The target is a NUDIX domain-containing protein from Streptococcus (the sequence may be one domain of it).

Target sequence: MRASVILLDKTGQFIVLIKRIKPDKTYLVFPGGGIEAGETPRQAALRELSEELAIQVPSEAIRAEMQQQDGWLFLIQSQESVGPLAIHGEEAERSTPKNQYLPHWISLEEMAELSIFPEIDREWLARQLN

Starting design, an 84-residue minibinder: NLLEELERVLEQIREVIEDMREGRPDYERLARLSNRFTDLYYEAKQRASKAGAERREELERELRRLKDRMEELREEVEEAERAQ

Predicted structure:
């Protein structure tokens, strides 16, 4: 069971996606990961933001959530400014020459044209953003 | 040269931040430059990992300097946002 995050910047116009680069494929994913034992889906979402992006958000920043096929989706409004994303030692350990994790800011307009894992209910998302 | 390109991207980010401080934010450009830095930085780290020990050490030292400058600029974006 996974928790995936649509993390909005301060303006609400950009999200963070992670560009994954492996020897045989490159693809885009939402920040997120597996829900650990003893952890709620919300706790997993917030933990993954801290681990992957060094971004701390309070649970009050969660604007909406829904349960999907094999996981959860969270829409989270952050106070992060669009700009250089943190590069941490943990990210360096996860980003090796054969398996790279590259955080990117993507506008909501660009997102509409992209294939992103996991698939999400984009109509649900559009309703939450109004 | 990747290191020179990284330096140029950082200078372009500084220019965007200065425009932001003067009331002319350009978040689309800031996002694109930030993404470009990330891509180039990890490409440079990948190439450094394949170099001989002496050259790798030199490249990693330069990459740490560029990362520190990037983190300083990240803080400047946050400061510019708070001033508005």
């Amino acid at each position: 069971m996974r928790a995936s995050v649509i993390l909005l910047d301060k303006t609400g116009q950009f999200i963070v996606l992670i560009k994954r680069i492996k020897p045989d494929k490159t693809y885009l994913v939402f920040p997120g990961g597996g829900i650990e034992a003893g952890e709620t889906p919300r706790q997993a979402a917030l933990r993954e933001l801290s681990e992957e992006l060094a971004i701390q958000v309070p649970s009050e920043a969660i604007r909406a959530e829904m349960q999907q096929q094999d996981g959860w989706l969270f829409l989270i409004q952050s106070q992060e400014s669009v700009g250089p994303l943190a590069i941490h030692g943990e990210e360096a350990e996860r980003s090796t020459p054969k398996n790279q994790y590259l955080p990117h800011w993507i506008s909501l307009e660009e997102m509409a044209e992209l294939s992103i894992f996991p698939e999400i209910d984009r109509e649900w998302l559009a309703r939450q953003l109004n | 040269n990747l290191l020179e390109e990284l330096e140029r991207v950082l200078e372009q980010i500084r220019e965007v931040i200065e425009d932001m401080r003067e009331g002319r934010p350009d978040y689309e450009r800031l996002a694109r430059l930030s993404n470009r830095f990330t891509d180039l930085y990890y490409e440079a780290k990948q190439r450094a990992s394949k170099a001989g020990a002496e050259r790798r050490e030199e490249l990693e030292r330069e990459l740490r300097r560029l990362k520190d400058r990037m983190e300083e600029l990240r803080e400047e974006v946050e400061e510019a946002e708070r001033a508005q």

Every structure described here, and every gain, loss or neutral effect, is a computational estimate and not a measurement.

Mutant 1. The best design so far is the starting design. Is N35→K harmful or helpful to its complex with the target?

Result: Harmful, and by a wide margin, in the prediction. Binder residue N35 sits on helix 2, where it packs against the target's H104 and its side chain hydrogen-bonds to the backbone of W105. K35 still packs on H104 but loses that hydrogen bond and brings its positive charge close to the target's K19, also positive. A longer, charged side chain probably suits this spot less well than compact, neutral asparagine. The starting design remains the one to beat.

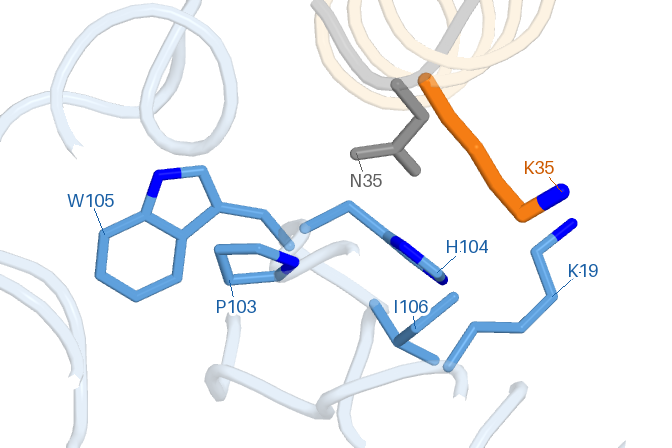
N35→K, with the old side chain in gray, the new one in orange and the target's K19, H104 and W105 among the residues in blue. These views use one predicted model apiece and draw its polar contacts as dashes; the discussion ignores those that don't recur across predictions.

Mutant 2. Does E28→R, also on helix 2, disrupt the binder's association with the target?

Result: No, association is predicted to be essentially unaffected. E28 makes only slight contact with the target's F14. R28 gains a hydrogen bond to the target's S107 and a salt bridge with its E109, yet the prediction hardly moves. Perhaps the cost of drawing charged groups away from water cancels what the new bonds offer. The replacement is not carried forward.

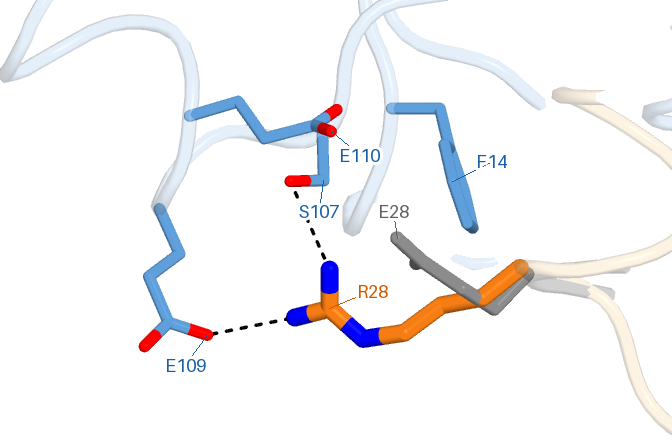
E28→R beside the target's F14, S107 and E109.

Mutant 3. Does E71→L, on helix 3, sacrifice binding strength?

Result: No, predicted strength is preserved, at about the same level. E71 only grazes the target's I87, and L71 has no lasting contact with the target at all. Nearby, the binder's F37 and Y41 lose their packing on I87, and R74 loses its packing on A86. A residue that contributes little contact can plausibly be replaced at little cost, though the contacts don't explain why the neighbours' losses cost nothing either. The starting design still stands.

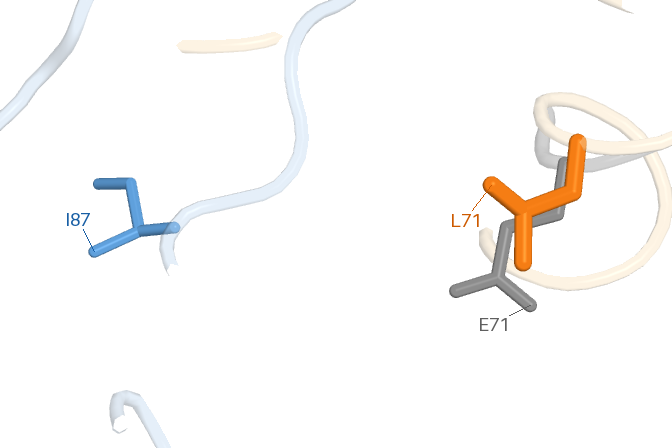
E71→L near the target's I87.

Mutant 4. Would you expect S34→F, on helix 2, to destabilise the binder–target complex?

Result: No, the complex is likely stabilised, according to the model. S34 packs on the target's G83 and P84, and its side chain hydrogen-bonds to the backbone of G83. F34 gives up the hydrogen bond but keeps packing on both residues. Elsewhere, Y27 now reaches the target's V82, N35 reaches W105 and T38 reaches H104. The likely gain is a larger, nonpolar aromatic surface against a largely nonpolar patch. S34→F is kept, and this mutant becomes the best design so far.

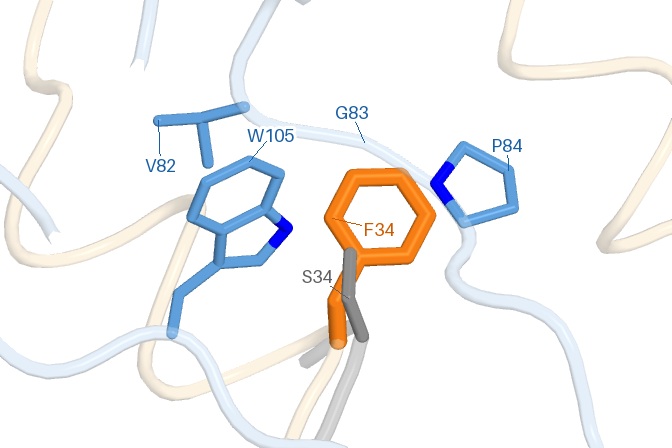
S34→F against the target's V82, G83 and P84.

Mutant 5. Describe the binding consequence of the E71→H variant, built on the new best design.

Result: Decline, and a large one by prediction. E71 lightly touches the target's P84 and L85; H71 touches only P84. The bigger changes are at a distance: Y27 and L30 lose their packing on the target's V82, and N35 loses its packing on W105. The local contacts are too slight to account for so large a drop. The best design so far is unchanged.

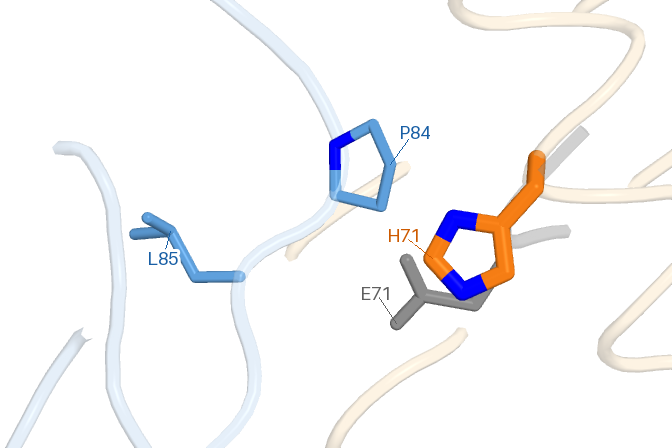
E71→H near the target's P84 and L85.

Mutant 6. Is the triple replacement L30→R, F34→Y and N35→Q harmful or helpful to the complex with the target?

Result: Harmful, with a much weaker complex predicted. All three positions are on helix 2. Before, L30 packs on the target's V82, F34 on G83 and P84, and N35 on H104 and W105, with a side-chain hydrogen bond to the backbone of W105. Afterwards the model cannot place R30, Y34 or Q35 reliably, so there are no trustworthy new contacts to read. One plausible factor is that polar or charged groups replace nonpolar surface, but the three replacements cannot be separated. None is carried forward.

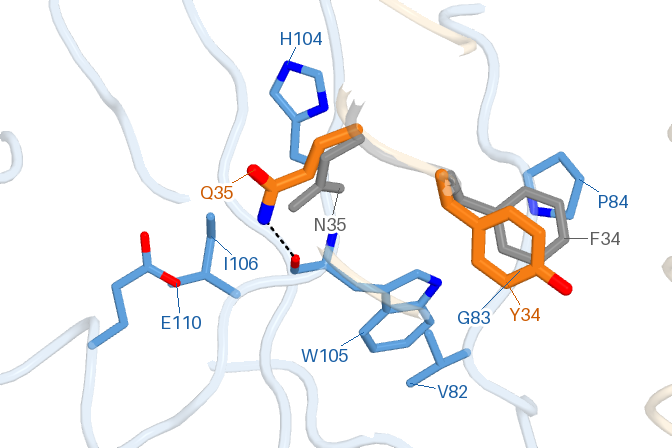
F34→Y and N35→Q near the target's G83, P84, H104 and W105.

Mutant 7. Does combining Y27→L, D39→Q and E81→Q disrupt the binder's association with the target?

Result: Yes, association is predicted to be badly disrupted. On helix 2, L27 keeps Y27's packing on the target's F14 but loses V82, while D39 trades a salt bridge with K19 and a hydrogen bond to H104 for faint contact as Q39. On helix 3, Q81 keeps E81's hydrogen bond to the target's S81 but loses the salt bridge with K10. Removing two negative charges that face target lysines is a likely contributor, though no single replacement can be blamed. The best design so far keeps its place.

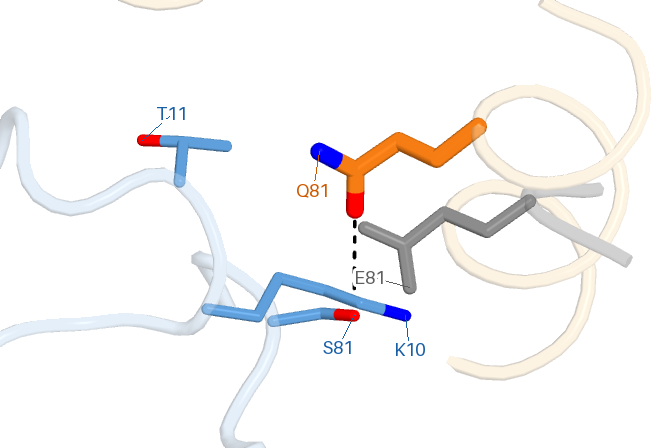
E81→Q beside the target's K10 and S81.

Mutant 8. Does N35→R sacrifice binding strength?

Result: Yes, much of the predicted strength is sacrificed. R35 looks well connected: it packs on the target's H104 and I106, keeps the side-chain hydrogen bond to the backbone of W105, and adds a salt bridge with E110. But the binder shifts on the target, and Y27 loses V82, E28 loses F14, and R74 loses its hydrogen bond to the backbone of P84. As with lysine here, a long, charged side chain may simply be too big for the place asparagine fills. N35 stays.

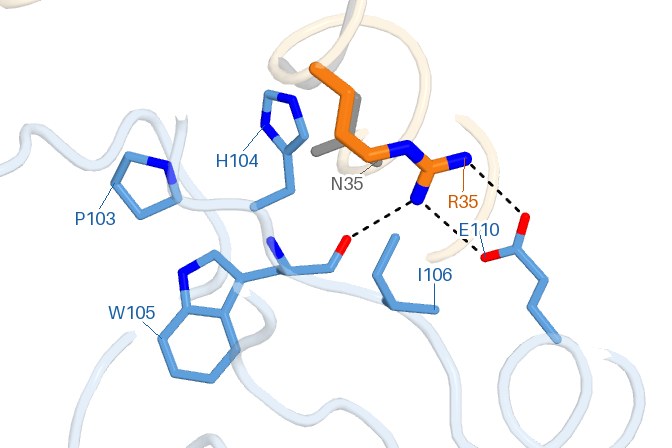
N35→R near the target's H104, W105, I106 and E110.

Mutant 9. Would you expect E78→D, on helix 3, to destabilise the binder–target complex?

Result: Yes, the complex is likely destabilised, and strongly, in the model's view. The charge is the same and the side chain only slightly shorter. D78 even gains a hydrogen bond to the target's S81, which E78 merely brushes. Meanwhile Y27 and L30 lose V82, N35 loses W105, and F34 picks up V82. Nothing at position 78 itself explains the size of the fall. The replacement is dropped.

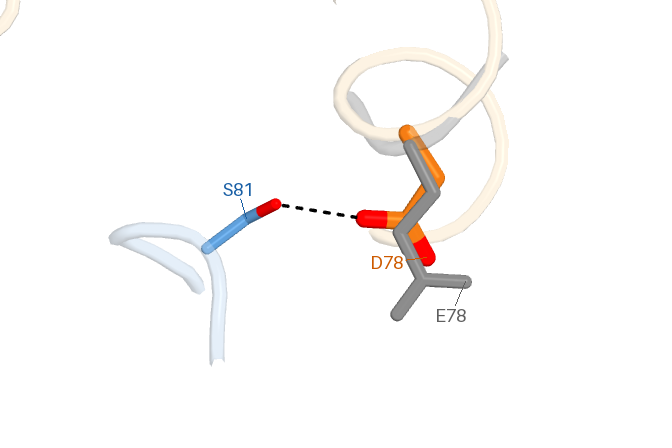
E78→D beside the target's S81.

Mutant 10. Describe the binding consequence of the F34→P, N35→W and Y41→T variant, all on helix 2.

Result: Decline, again a large one by prediction. P34 keeps packing on the target's P84 but loses G83. W35 packs on the target's L28 and H104, without N35's contact with W105 or the hydrogen bond to its backbone. T41 loses Y41's hold on I87. The binder also shifts, and D39 loses its hydrogen bond to H104. Proline tends to disturb helices, which may contribute, but the three effects remain tangled. The best design so far is unaltered.

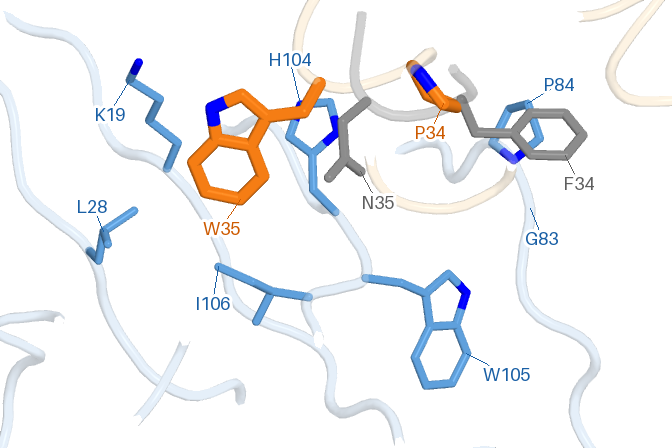
F34→P and N35→W near the target's L28, G83, P84 and H104.

Mutant 11. Is R64→N, on helix 3, harmful or helpful to the complex with the target?

Result: Neither; it is predicted to be roughly neutral. R64 has no steady contact with the target, and neither does N64. A position that stays clear of the target would be expected to matter little to binding. The replacement is not adopted.

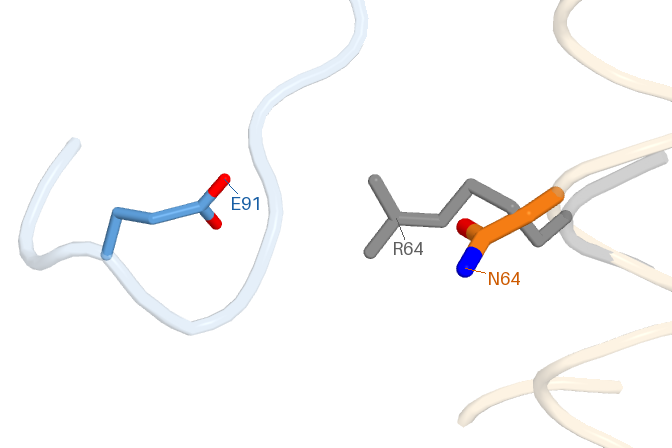
R64→N, with the target's E91 as the nearest residue drawn.

Mutant 12. Does F34→T disrupt the binder's association with the target?

Result: Yes, association is predicted to be weakened, plainly but not drastically. T34 still packs on the target's G83 and P84, the same residues F34 meets, while N35 loses its packing on W105. Threonine is smaller and partly polar, so it probably covers less of this nonpolar patch than phenylalanine does. F34 is retained.

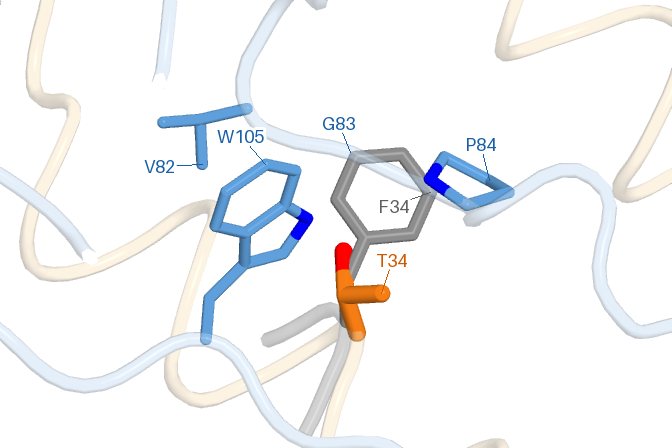
F34→T against the target's G83 and P84.

Mutant 13. Does the set Y41→F, K67→F and R74→K sacrifice binding strength?

Result: Yes, a large share of the predicted strength is lost. Y41 on helix 2 and K67 on helix 3 both pack on the target's I87; neither F41 nor F67 keeps a steady contact. K74, on helix 3, keeps R74's side-chain hydrogen bond to the backbone of P84 but not its packing there. Y27, N35 and T38 also lose contacts. Less coverage of I87 and P84 may be part of the reason, but the set does not show which replacement matters most. All three are set aside.

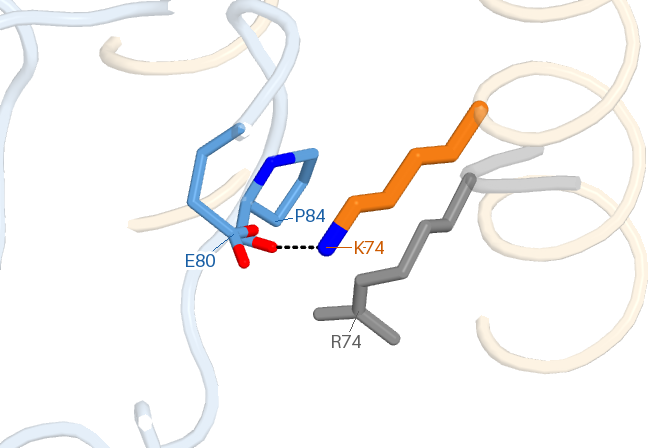
R74→K near the target's E80 and P84.

Mutant 14. Would you expect D39→G, E78→S and E81→Q together to destabilise the binder–target complex?

Result: Yes, the complex is likely destabilised, and severely, on the computed evidence. G39 has no steady contact, so D39's salt bridge with the target's K19 and hydrogen bond to H104 both vanish. S78 gains a hydrogen bond to the target's S81, and Q81 keeps one there but loses E81's salt bridge with K10. The binder shifts too. Loss of negative charge opposite positive lysines is a reasonable suspect, with the individual shares unknown. The best design so far holds.

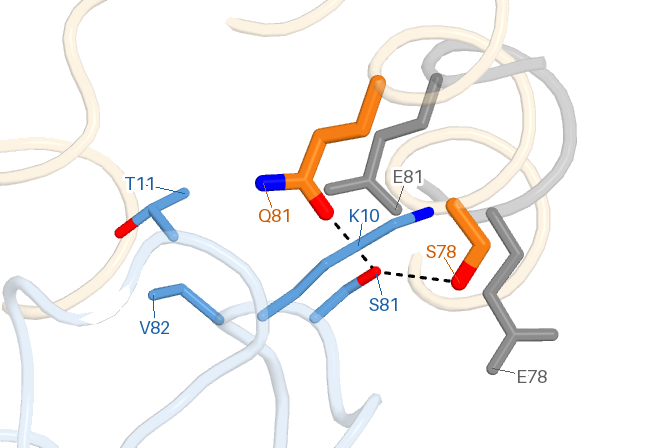
E78→S and E81→Q near the target's K10 and S81.

Mutant 15. Describe the binding consequence of the Y41→F, Q46→F and M70→S variant.

Result: Improvement, a clear one by prediction. On helix 2, F41 loses Y41's packing on the target's I87, while F46 packs on T96, P97 and Q100, where Q46 has no steady contact. On helix 3, S70 keeps M70's packing on P84 but loses I87. The binder shifts, F34 gains V82, and the side chain of Y42 now hydrogen-bonds to the backbone of I87. The new aromatic surface at position 46 is a likely contributor, though the replacements are not tested apart. All three are carried forward in the new best design so far.

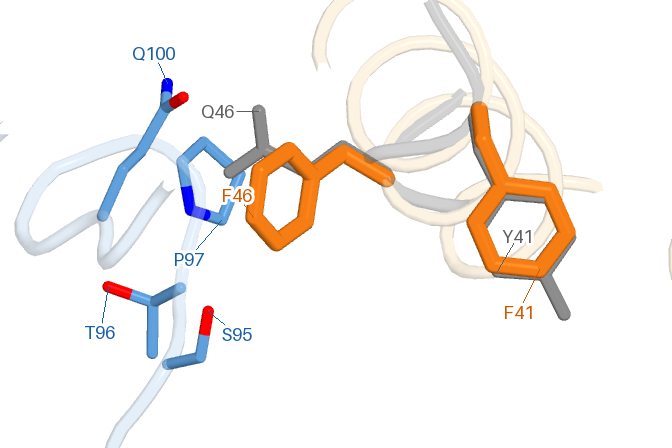
Y41→F and Q46→F, with the old binder laid onto the new pose, near the target's T96, P97 and Q100.

Mutant 16. Is Y27→F, on helix 2, harmful or helpful to the complex with the target?

Result: Neither; the prediction is roughly neutral. Y27 packs on the target's T11 and F14, and F27 keeps F14 but not T11. The aromatic ring remains, and the hydroxyl group seems to add little. Y27 stays in place.

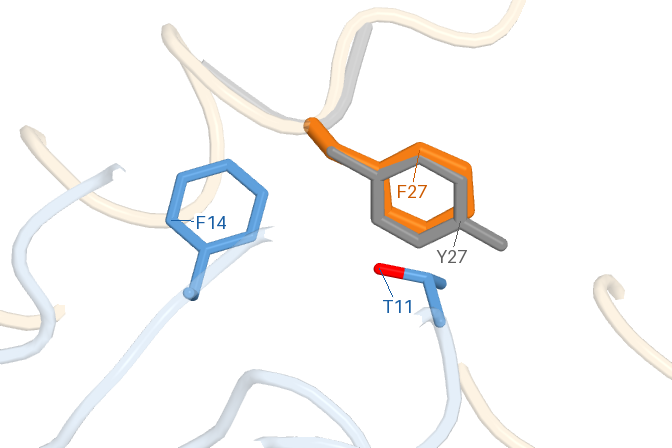
Y27→F beside the target's T11 and F14.

The best design overall is mutant 15, which carries S34→F, Y41→F, Q46→F and M70→S. It is predicted to be far better than the starting design, and the model is confident of its interface.

Final design: NLLEELERVLEQIREVIEDMREGRPDYERLARLFNRFTDLFYEAKFRASKAGAERREELERELRRLKDRSEELREEVEEAERAQ

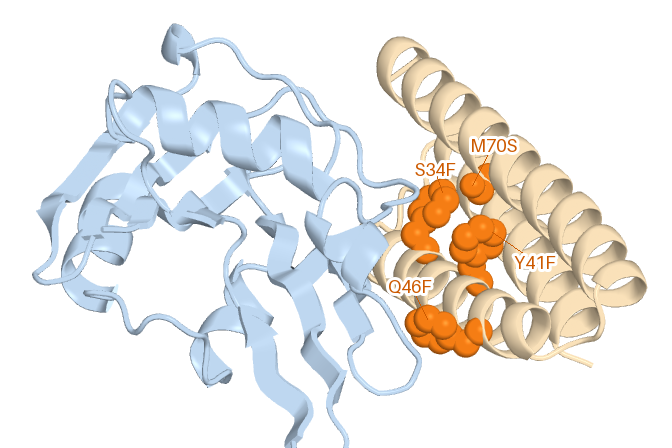
The whole final complex, with the target in pale blue, the binder in pale orange and the side chains that differ from the start as orange spheres.

What does this target want from a binder? The predictions favor a helix 2 that carries most of the interface, with helix 3 in support. At position 34 they favor phenylalanine against the target's V82, G83 and P84; serine and threonine do less well, and tyrosine and proline appear only in failed combinations. At 35, keep asparagine: lysine and arginine each fail alone, and glutamine and tryptophan fail in company. At 27, tyrosine and phenylalanine serve equally well against F14, while leucine is untested alone. At 46, phenylalanine looks promising against T96, P97 and Q100, but it arrived with two other changes.

Keep acids at 39 and 81, near the target's K19, H104 and K10, and arginine at 74, near E80 and P84; their losses were tested only in combinations, so this advice is tentative. Leave E78 alone, and treat position 71 with care: leucine is tolerated in the starting design, but histidine is costly in a later one. Positions 28 and 64 seem forgiving of the single changes tried.

Above all, avoid long, charged side chains at 35, and avoid judging a replacement by its new bonds alone. R28, R35 and D78 all gain polar contacts, and none is predicted to improve binding.